# Reading a nanobody interface with Oligopeptidase A

The starting design is a 125-residue nanobody modelled against a largely helical sequence from bacterial Oligopeptidase A.

Target: MSTTMPEQFADLEPLADWSLPTMAERSARRSASSMEDLQDFYDAMLPRLEEILAYLSGLPTSDQNPENQNLLDLTKSLAEVSPAVELFFEPTVSYGYDVHRFSADPE

Starting nanobody: QVQLVETGGGLVQAGGSLRLSCAASGRNIILFDLAWFRQAPGTEREFVALIDIIDRTYYADSVKGRFVISRDNDKNMAYLQMNSLKSEDTAIYYCGADNNFGGLPKGSAGPWKYWGQGTQVTVSS

The two are predicted to dock like this:
Amino acid sequence: MSTTMPEQFADLEPLADWSLPTMAERSARRSASSMEDLQDFYDAMLPRLEEILAYLSGLPTSDQNPENQNLLDLTKSLAEVSPAVELFFEPTVSYGYDVHRFSADPE
Amino acid sequence: QVQLVETGGGLVQAGGSLRLSCAASGRNIILFDLAWFRQAPGTEREFVALIDIIDRTYYADSVKGRFVISRDNDKNMAYLQMNSLKSEDTAIYYCGADNNFGGLPKGSAGPWKYWGQGTQVTVSS
């Protein structure tokens, strides 16, 4: 039991093989995975993403809880995988960075 | 709530360098995409550089090879190293942060939520 998630995300523990601490490891896992595996991971994580972001972004910068770090590393793998999944299902993806997304908020 | 404060702007001669800093407070920025935009008088705010939560970087064509974006999550900071500056780089530079995970899924993108007040960069010839 080396990879535990915070209690409210314990249902994500079956994905624990994706909780990798370095960019090199995440990139290697993505490259070694089939598109089916990438899609399955993406589909499992995406519905929980808003909750995860709220939880992790609420933590103090001094947080040292290993379960929180495991969840963070898992979430970074979603960021690693998402371009491959989105590009294969979309004829074009504007690199994920639409001009309107980068415009100043008019408020 | 995240507050962003830019520093490091100033007057610099063409060909020179400047390093901008963006200090964040209120929440950690570990899961935020961070970006720099700039705006010259009479123009729309334009994208300069972005660094995502896994340190992938993206640059506007006009700054590629001259500017380097970076982040230090432990210090809650983003940086923009600007080299080989040109008069066309004169603008107010804004730091932005967004925790919408790069706009996932596709189509959830919108204006970024958090912006600093900007720092002036002036490049003289």

Nanobody residues are numbered sequentially along the chain. CDR1 lies against target leucines and the loop from L59 to T61, while CDR2 covers the helix around target A79. CDR3 reaches between the helices and, with the framework, meets the stretch around target R101 and F102.

None of these binders has been made or assayed, so all structures and binding effects are predictions. Each step mutates the reference, the best design so far, and is compared with it.

## CDR3 and the helical face

Step 1 is Y58H+F101W. Binder Y58 rests on target Y97, and binder F101 sits among target L49, L53, T75, L78 and A79. Predicted affinity decreases, and no reliable pose emerges. Tryptophan may be too bulky for this hydrophobic pocket, though histidine could also be responsible.

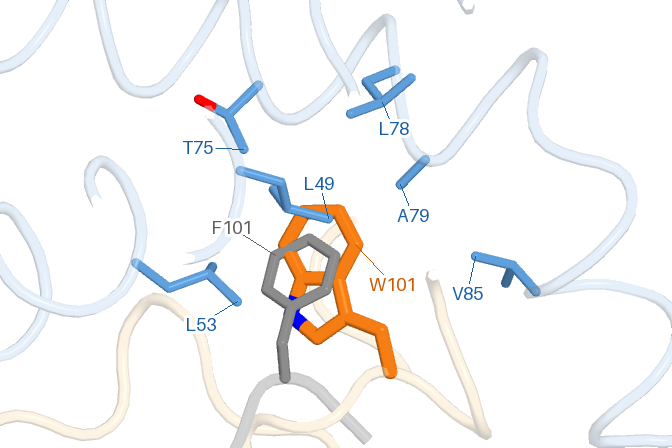
F101W near target L49, L53, L78 and A79, with the old side chain gray, the new one orange and target residues blue. These views use one predicted model apiece and draw its polar contacts as dashes; a bond that most other predictions lack is treated as absent in the text.

Step 2, Y58H+F101I+W112Y, changes the same positions plus binder W112, which lies against target R101 and hydrogen-bonds to its backbone. Again predicted affinity decreases. With the pose uncertain, the loss cannot be assigned to any one aromatic replacement.

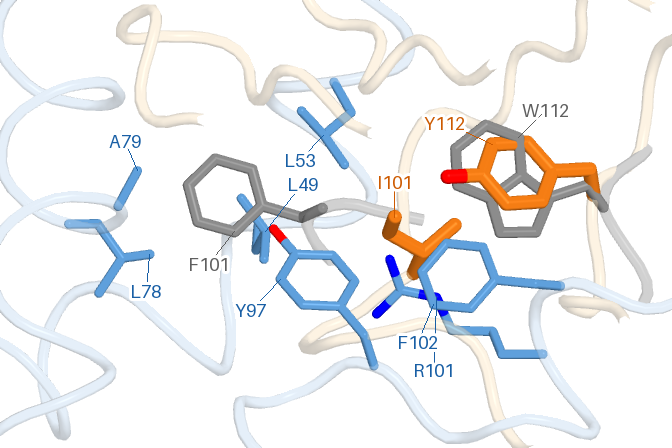
F101I and W112Y laid onto the reference pose, with target L49, L53, R101 and F102.

Step 3 brings F101N+P105F+P111N. Besides the pocket residue, it replaces binder prolines touching target L46 and D105, respectively. The result is lower predicted affinity and no dependable pose. Burying a polar amide among leucines is usually costly, and losing prolines may loosen CDR3.

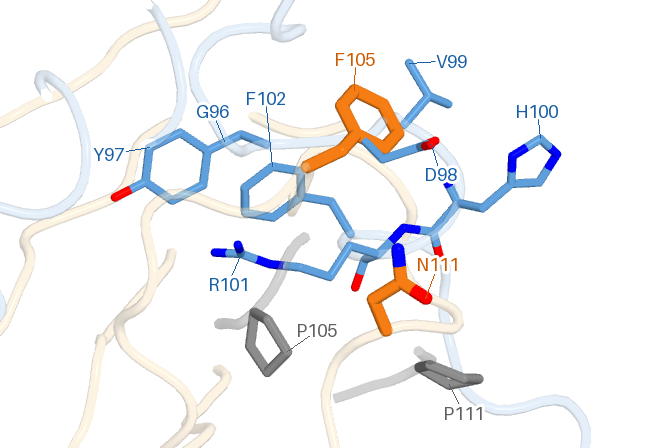
P105F and P111N laid onto the reference pose, beside target G96 through F102.

In step 4, N99Q+W112Y, binder N99 starts out grazing target L53, while W112 holds target R101. Predicted affinity is essentially unchanged, and the reference stays. The pose shifts: Q99 brushes target L53 and S57, Y112 has no lasting contact, and binder D33 loses its salt bridge to target R101. New contacts may compensate, as binder N28 meets target S57 and the backbone of binder G103 bonds to target R101.

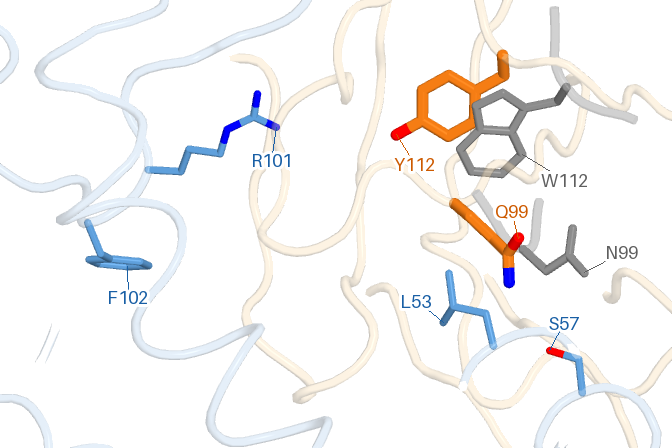
N99Q and W112Y with target L53, S57, R101 and F102.

Step 5 combines L50M+F101W, changing a binder leucine against target Y97 along with the pocket phenylalanine. Predicted affinity falls, leaving no trustworthy pose. Tryptophan has now fared poorly with different partners, which suggests crowding without proving it.

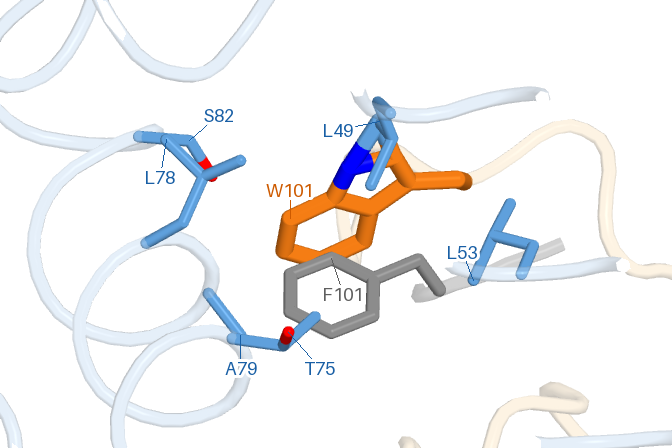
F101W among target L49, L53, T75, L78, A79 and S82.

## CDR1 and the target loop

Step 6 is I30Y+R56T. Binder I30 touches target L72, while binder R56 lies on target P83 and hydrogen-bonds to the backbone of A79. A decrease in predicted affinity follows, with the pose unresolved. Threonine probably cannot match arginine's reach, and tyrosine may crowd the leucine.

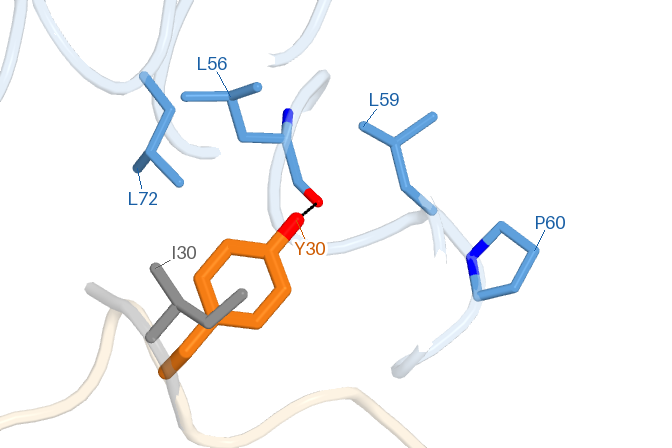
I30Y near target L56, L59, P60 and L72.

Step 7 makes R27H+N28F+N99W. Binder R27 and N99 only skim target S57 and L53, respectively, whereas binder N28 bonds to the target L59 backbone and touches T61. Predicted affinity decreases, and the complex cannot be placed reliably. Phenylalanine's side chain cannot hydrogen-bond as asparagine's does, which is one possible cause.

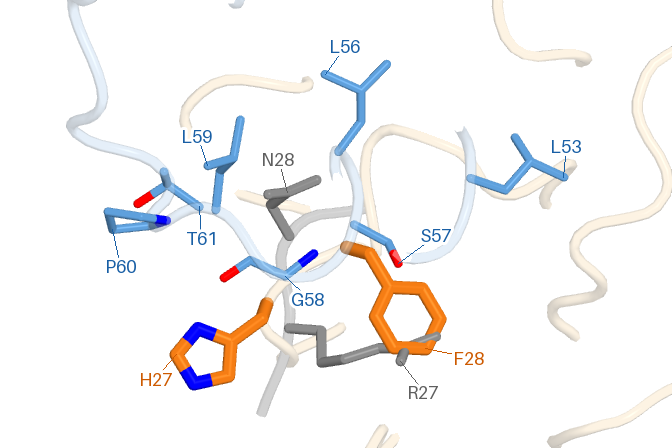
R27H and N28F laid onto the reference pose, beside target S57 through T61.

Step 8, N28F+G102F+L104A, replaces that asparagine again, along with binder G102, which grazes target R101, and binder L104, which rests on target S82 and E86. Here too predicted affinity drops, without a credible pose. N28F is a recurring suspect, but stiffening a glycine position or trimming the leucine could matter as well.

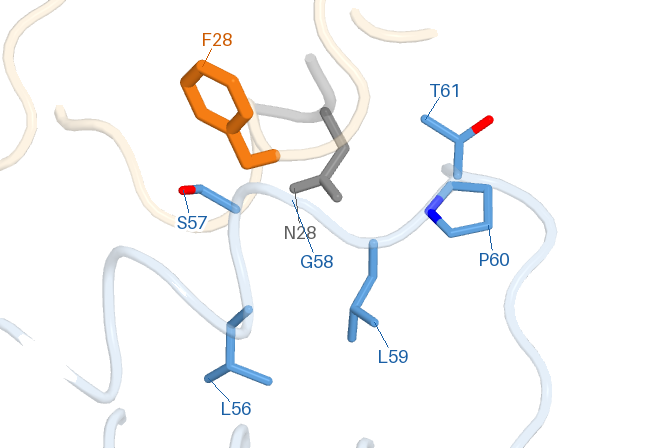
N28F laid onto the reference pose, near target L59, P60 and T61.

Step 9 pairs F32Y+F101I. Binder F32 has no consistent target contact, and F101 occupies the pocket. Predicted affinity increases, and both mutations enter the reference. I101 keeps target L49, L53 and A79, while Y32 just reaches target S57. Binder N28 trades target T61 for S57, gaining a hydrogen bond between backbones, and binder L31 picks up target T75. A smaller pocket residue may let CDR1 settle closer, though neither mutation is isolated. The loss in step 2 therefore probably involved isoleucine's companions.

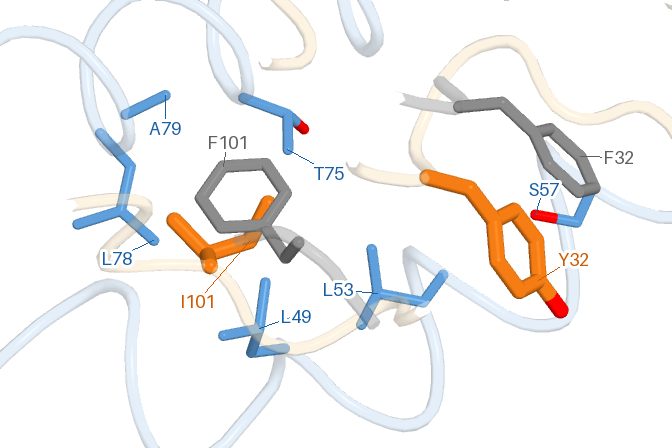
F32Y and F101I with target L49, L53, S57 and A79.

## CDR2 and the helix around A79

Step 10 is I54R+Y59S. Binder I54 lies across target K76, A79 and E80, and binder Y59 makes no stable contact. Predicted affinity decreases. In a shifted pose, R54 forms a salt bridge with target E80 and S59 bonds to target D105, but binder R56 loses its bond to the target A79 backbone. Exposed polar contacts may not repay that loss, since they compete with water.

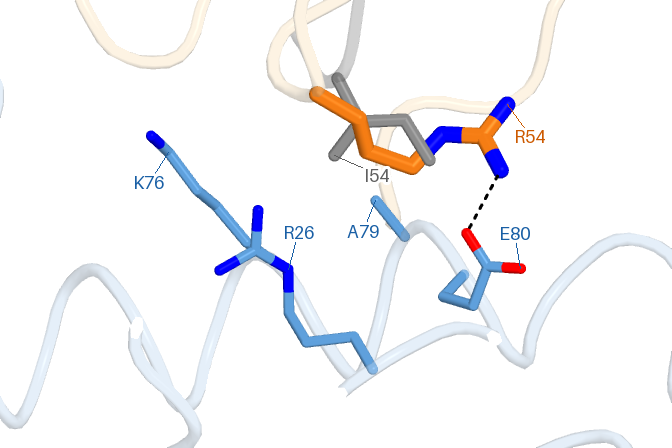
I54R near target R26, K76, A79 and E80.

Step 11, I54F+D55E, enlarges the same isoleucine and binder D55, which lightly touches target M23. Predicted affinity decreases sharply, and no convincing pose remains. Together with step 10, this suggests limited room at position 54.

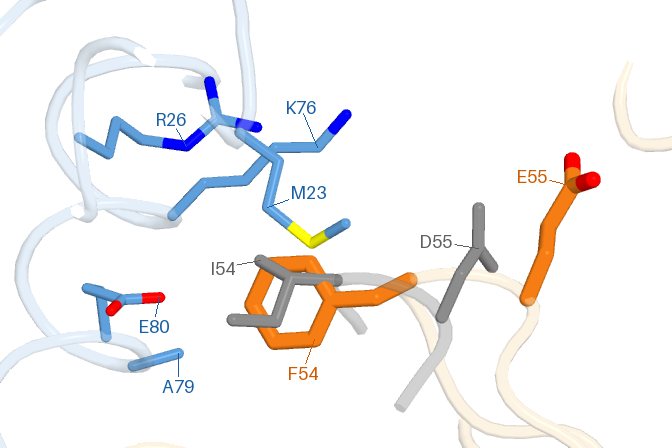
I54F and D55E beside target M23, R26, K76, A79 and E80.

Step 12 is L31V+I54V+G103A. Binder L31 contacts target L53, L56, L72 and T75, I54 spans target K76, A79 and E80, and binder G103 skims target S82. The increase in predicted affinity is large, and all three mutations carry forward. As the pose shifts, V31 sits on target L53, L56 and S57, V54 keeps only K76, and A103 grazes E86. Binder R27 now hydrogen-bonds to target S57 and binder Y32 presses against it, while binder Y58 leaves target Y97. Shorter side chains plausibly allow closer seating around the serine, but the credit belongs to the set.

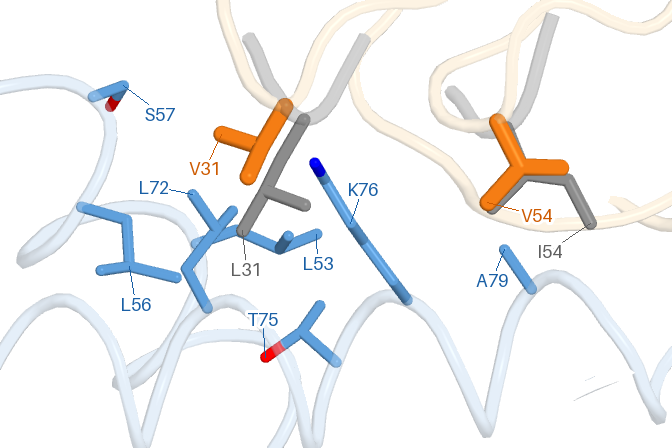
L31V and I54V with target L53, L56, S57 and K76.

Step 13 makes Y32N+R56P, replacing the binder tyrosine on target S57 and the arginine on target A79 and P83. Predicted affinity falls steeply. The pose moves, N32 has no steady partner, and P56 meets target M23 instead. Binder R27 loses its bonds to target A54 and S57, and binder V31 leaves S57. Weakening CDR1 and CDR2 together probably explains the size of the drop.

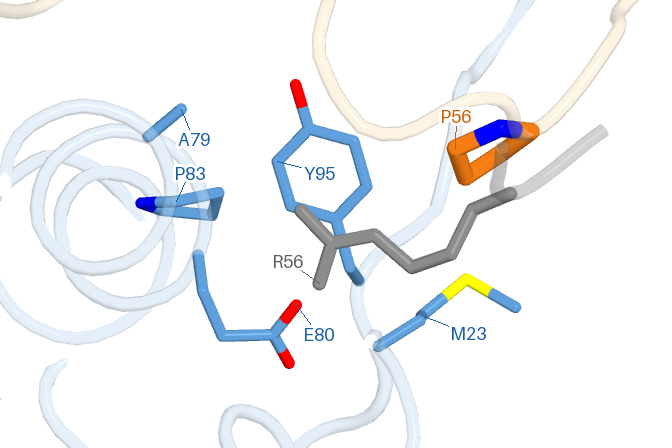
R56P near target M23, A79, E80 and P83.

In step 14, D55I+N100D, binder D55 is marginally in contact with target M23, and binder N100 has no regular partner. Predicted affinity decreases. The nanobody adopts a different pose, with I55 on target A79 and P83 and D100 still unengaged. The added hydrophobic contact may come at the expense of the previous seating.

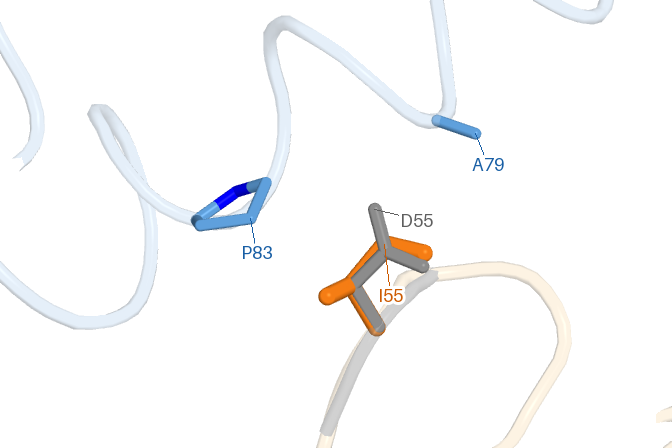
D55I near target A79 and P83, with the old binder laid onto the new pose.

## The flanks at S57 and R101

Step 15 is D33W+G107S, and neither binder residue holds a steady contact in the current reference. Predicted affinity stays about level, so neither is kept. The pose shifts and W33 lands on target Y97, while S107 remains free. The contacts do not explain why the added packing brings no gain.

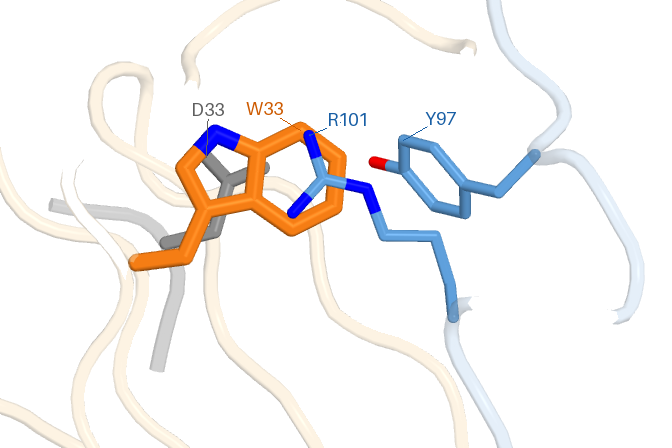
D33W with target Y97 and R101.

Step 16 combines Y32W+D33E+R56F. Binder Y32 rests on target S57, D33 is unengaged, and R56 holds target A79 and P83. Predicted affinity decreases. In the shifted pose, W32 hydrogen-bonds to target S57 and E33 forms a salt bridge with target R101. However, F56 only brushes target M23 and E80, binder R27 loses its bond to S57, and binder V31 slips off that serine. The new polar pairs apparently fail to offset these losses.

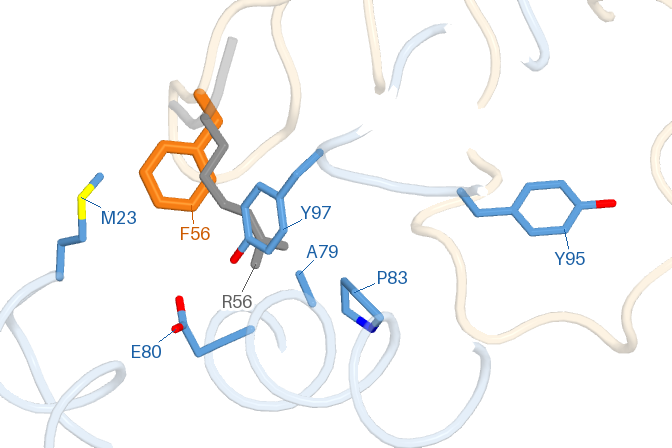
R56F near target M23, A79, E80 and P83.

## The whole interface

The best design comes from step 12 and carries L31V+F32Y+I54V+F101I+G103A. Its predicted affinity is far above the starting design's, and its interface is modelled with confidence.

Final nanobody: QVQLVETGGGLVQAGGSLRLSCAASGRNIIVYDLAWFRQAPGTEREFVALIDIVDRTYYADSVKGRFVISRDNDKNMAYLQMNSLKSEDTAIYYCGADNNIGALPKGSAGPWKYWGQGTQVTVSS

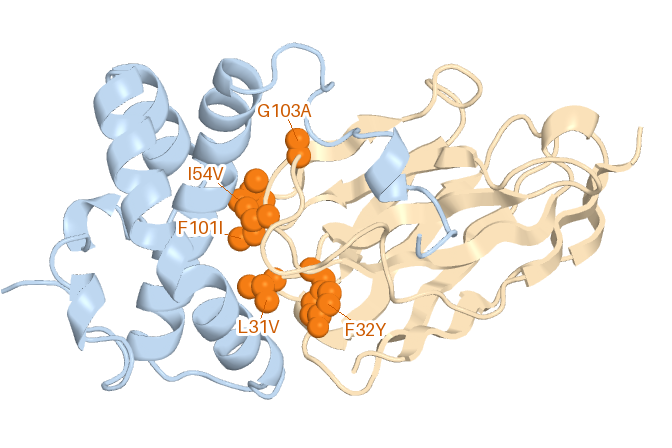
The final complex, with the target pale blue, the binder pale orange and side chains that differ from the start as orange spheres.

The predictions favor compact hydrophobic side chains against the target's helices: binder V31 on L53 and L56, V54 on K76, and I101 on L78 and A79. Binder I30 on target L72, I53 on K76 and A79, and L104 on E86 and E90 extend this packing.

They also favor polar groups that reach the target's backbone. Binder R27 and N28 bond around target A54, S57 and L59, with binder Y32 resting alongside on S57. Binder R56 bonds to target A79, and every variant replacing it has lower predicted affinity.

The changes to avoid appear to be extra bulk at binder positions 54 and 101, a polar residue at 101, and the loss of N28, Y32 or R56. New salt bridges or contacts toward target Y97 and R101 bring no net predicted gain here. Because every step combines mutations, these preferences remain inferences about individual positions.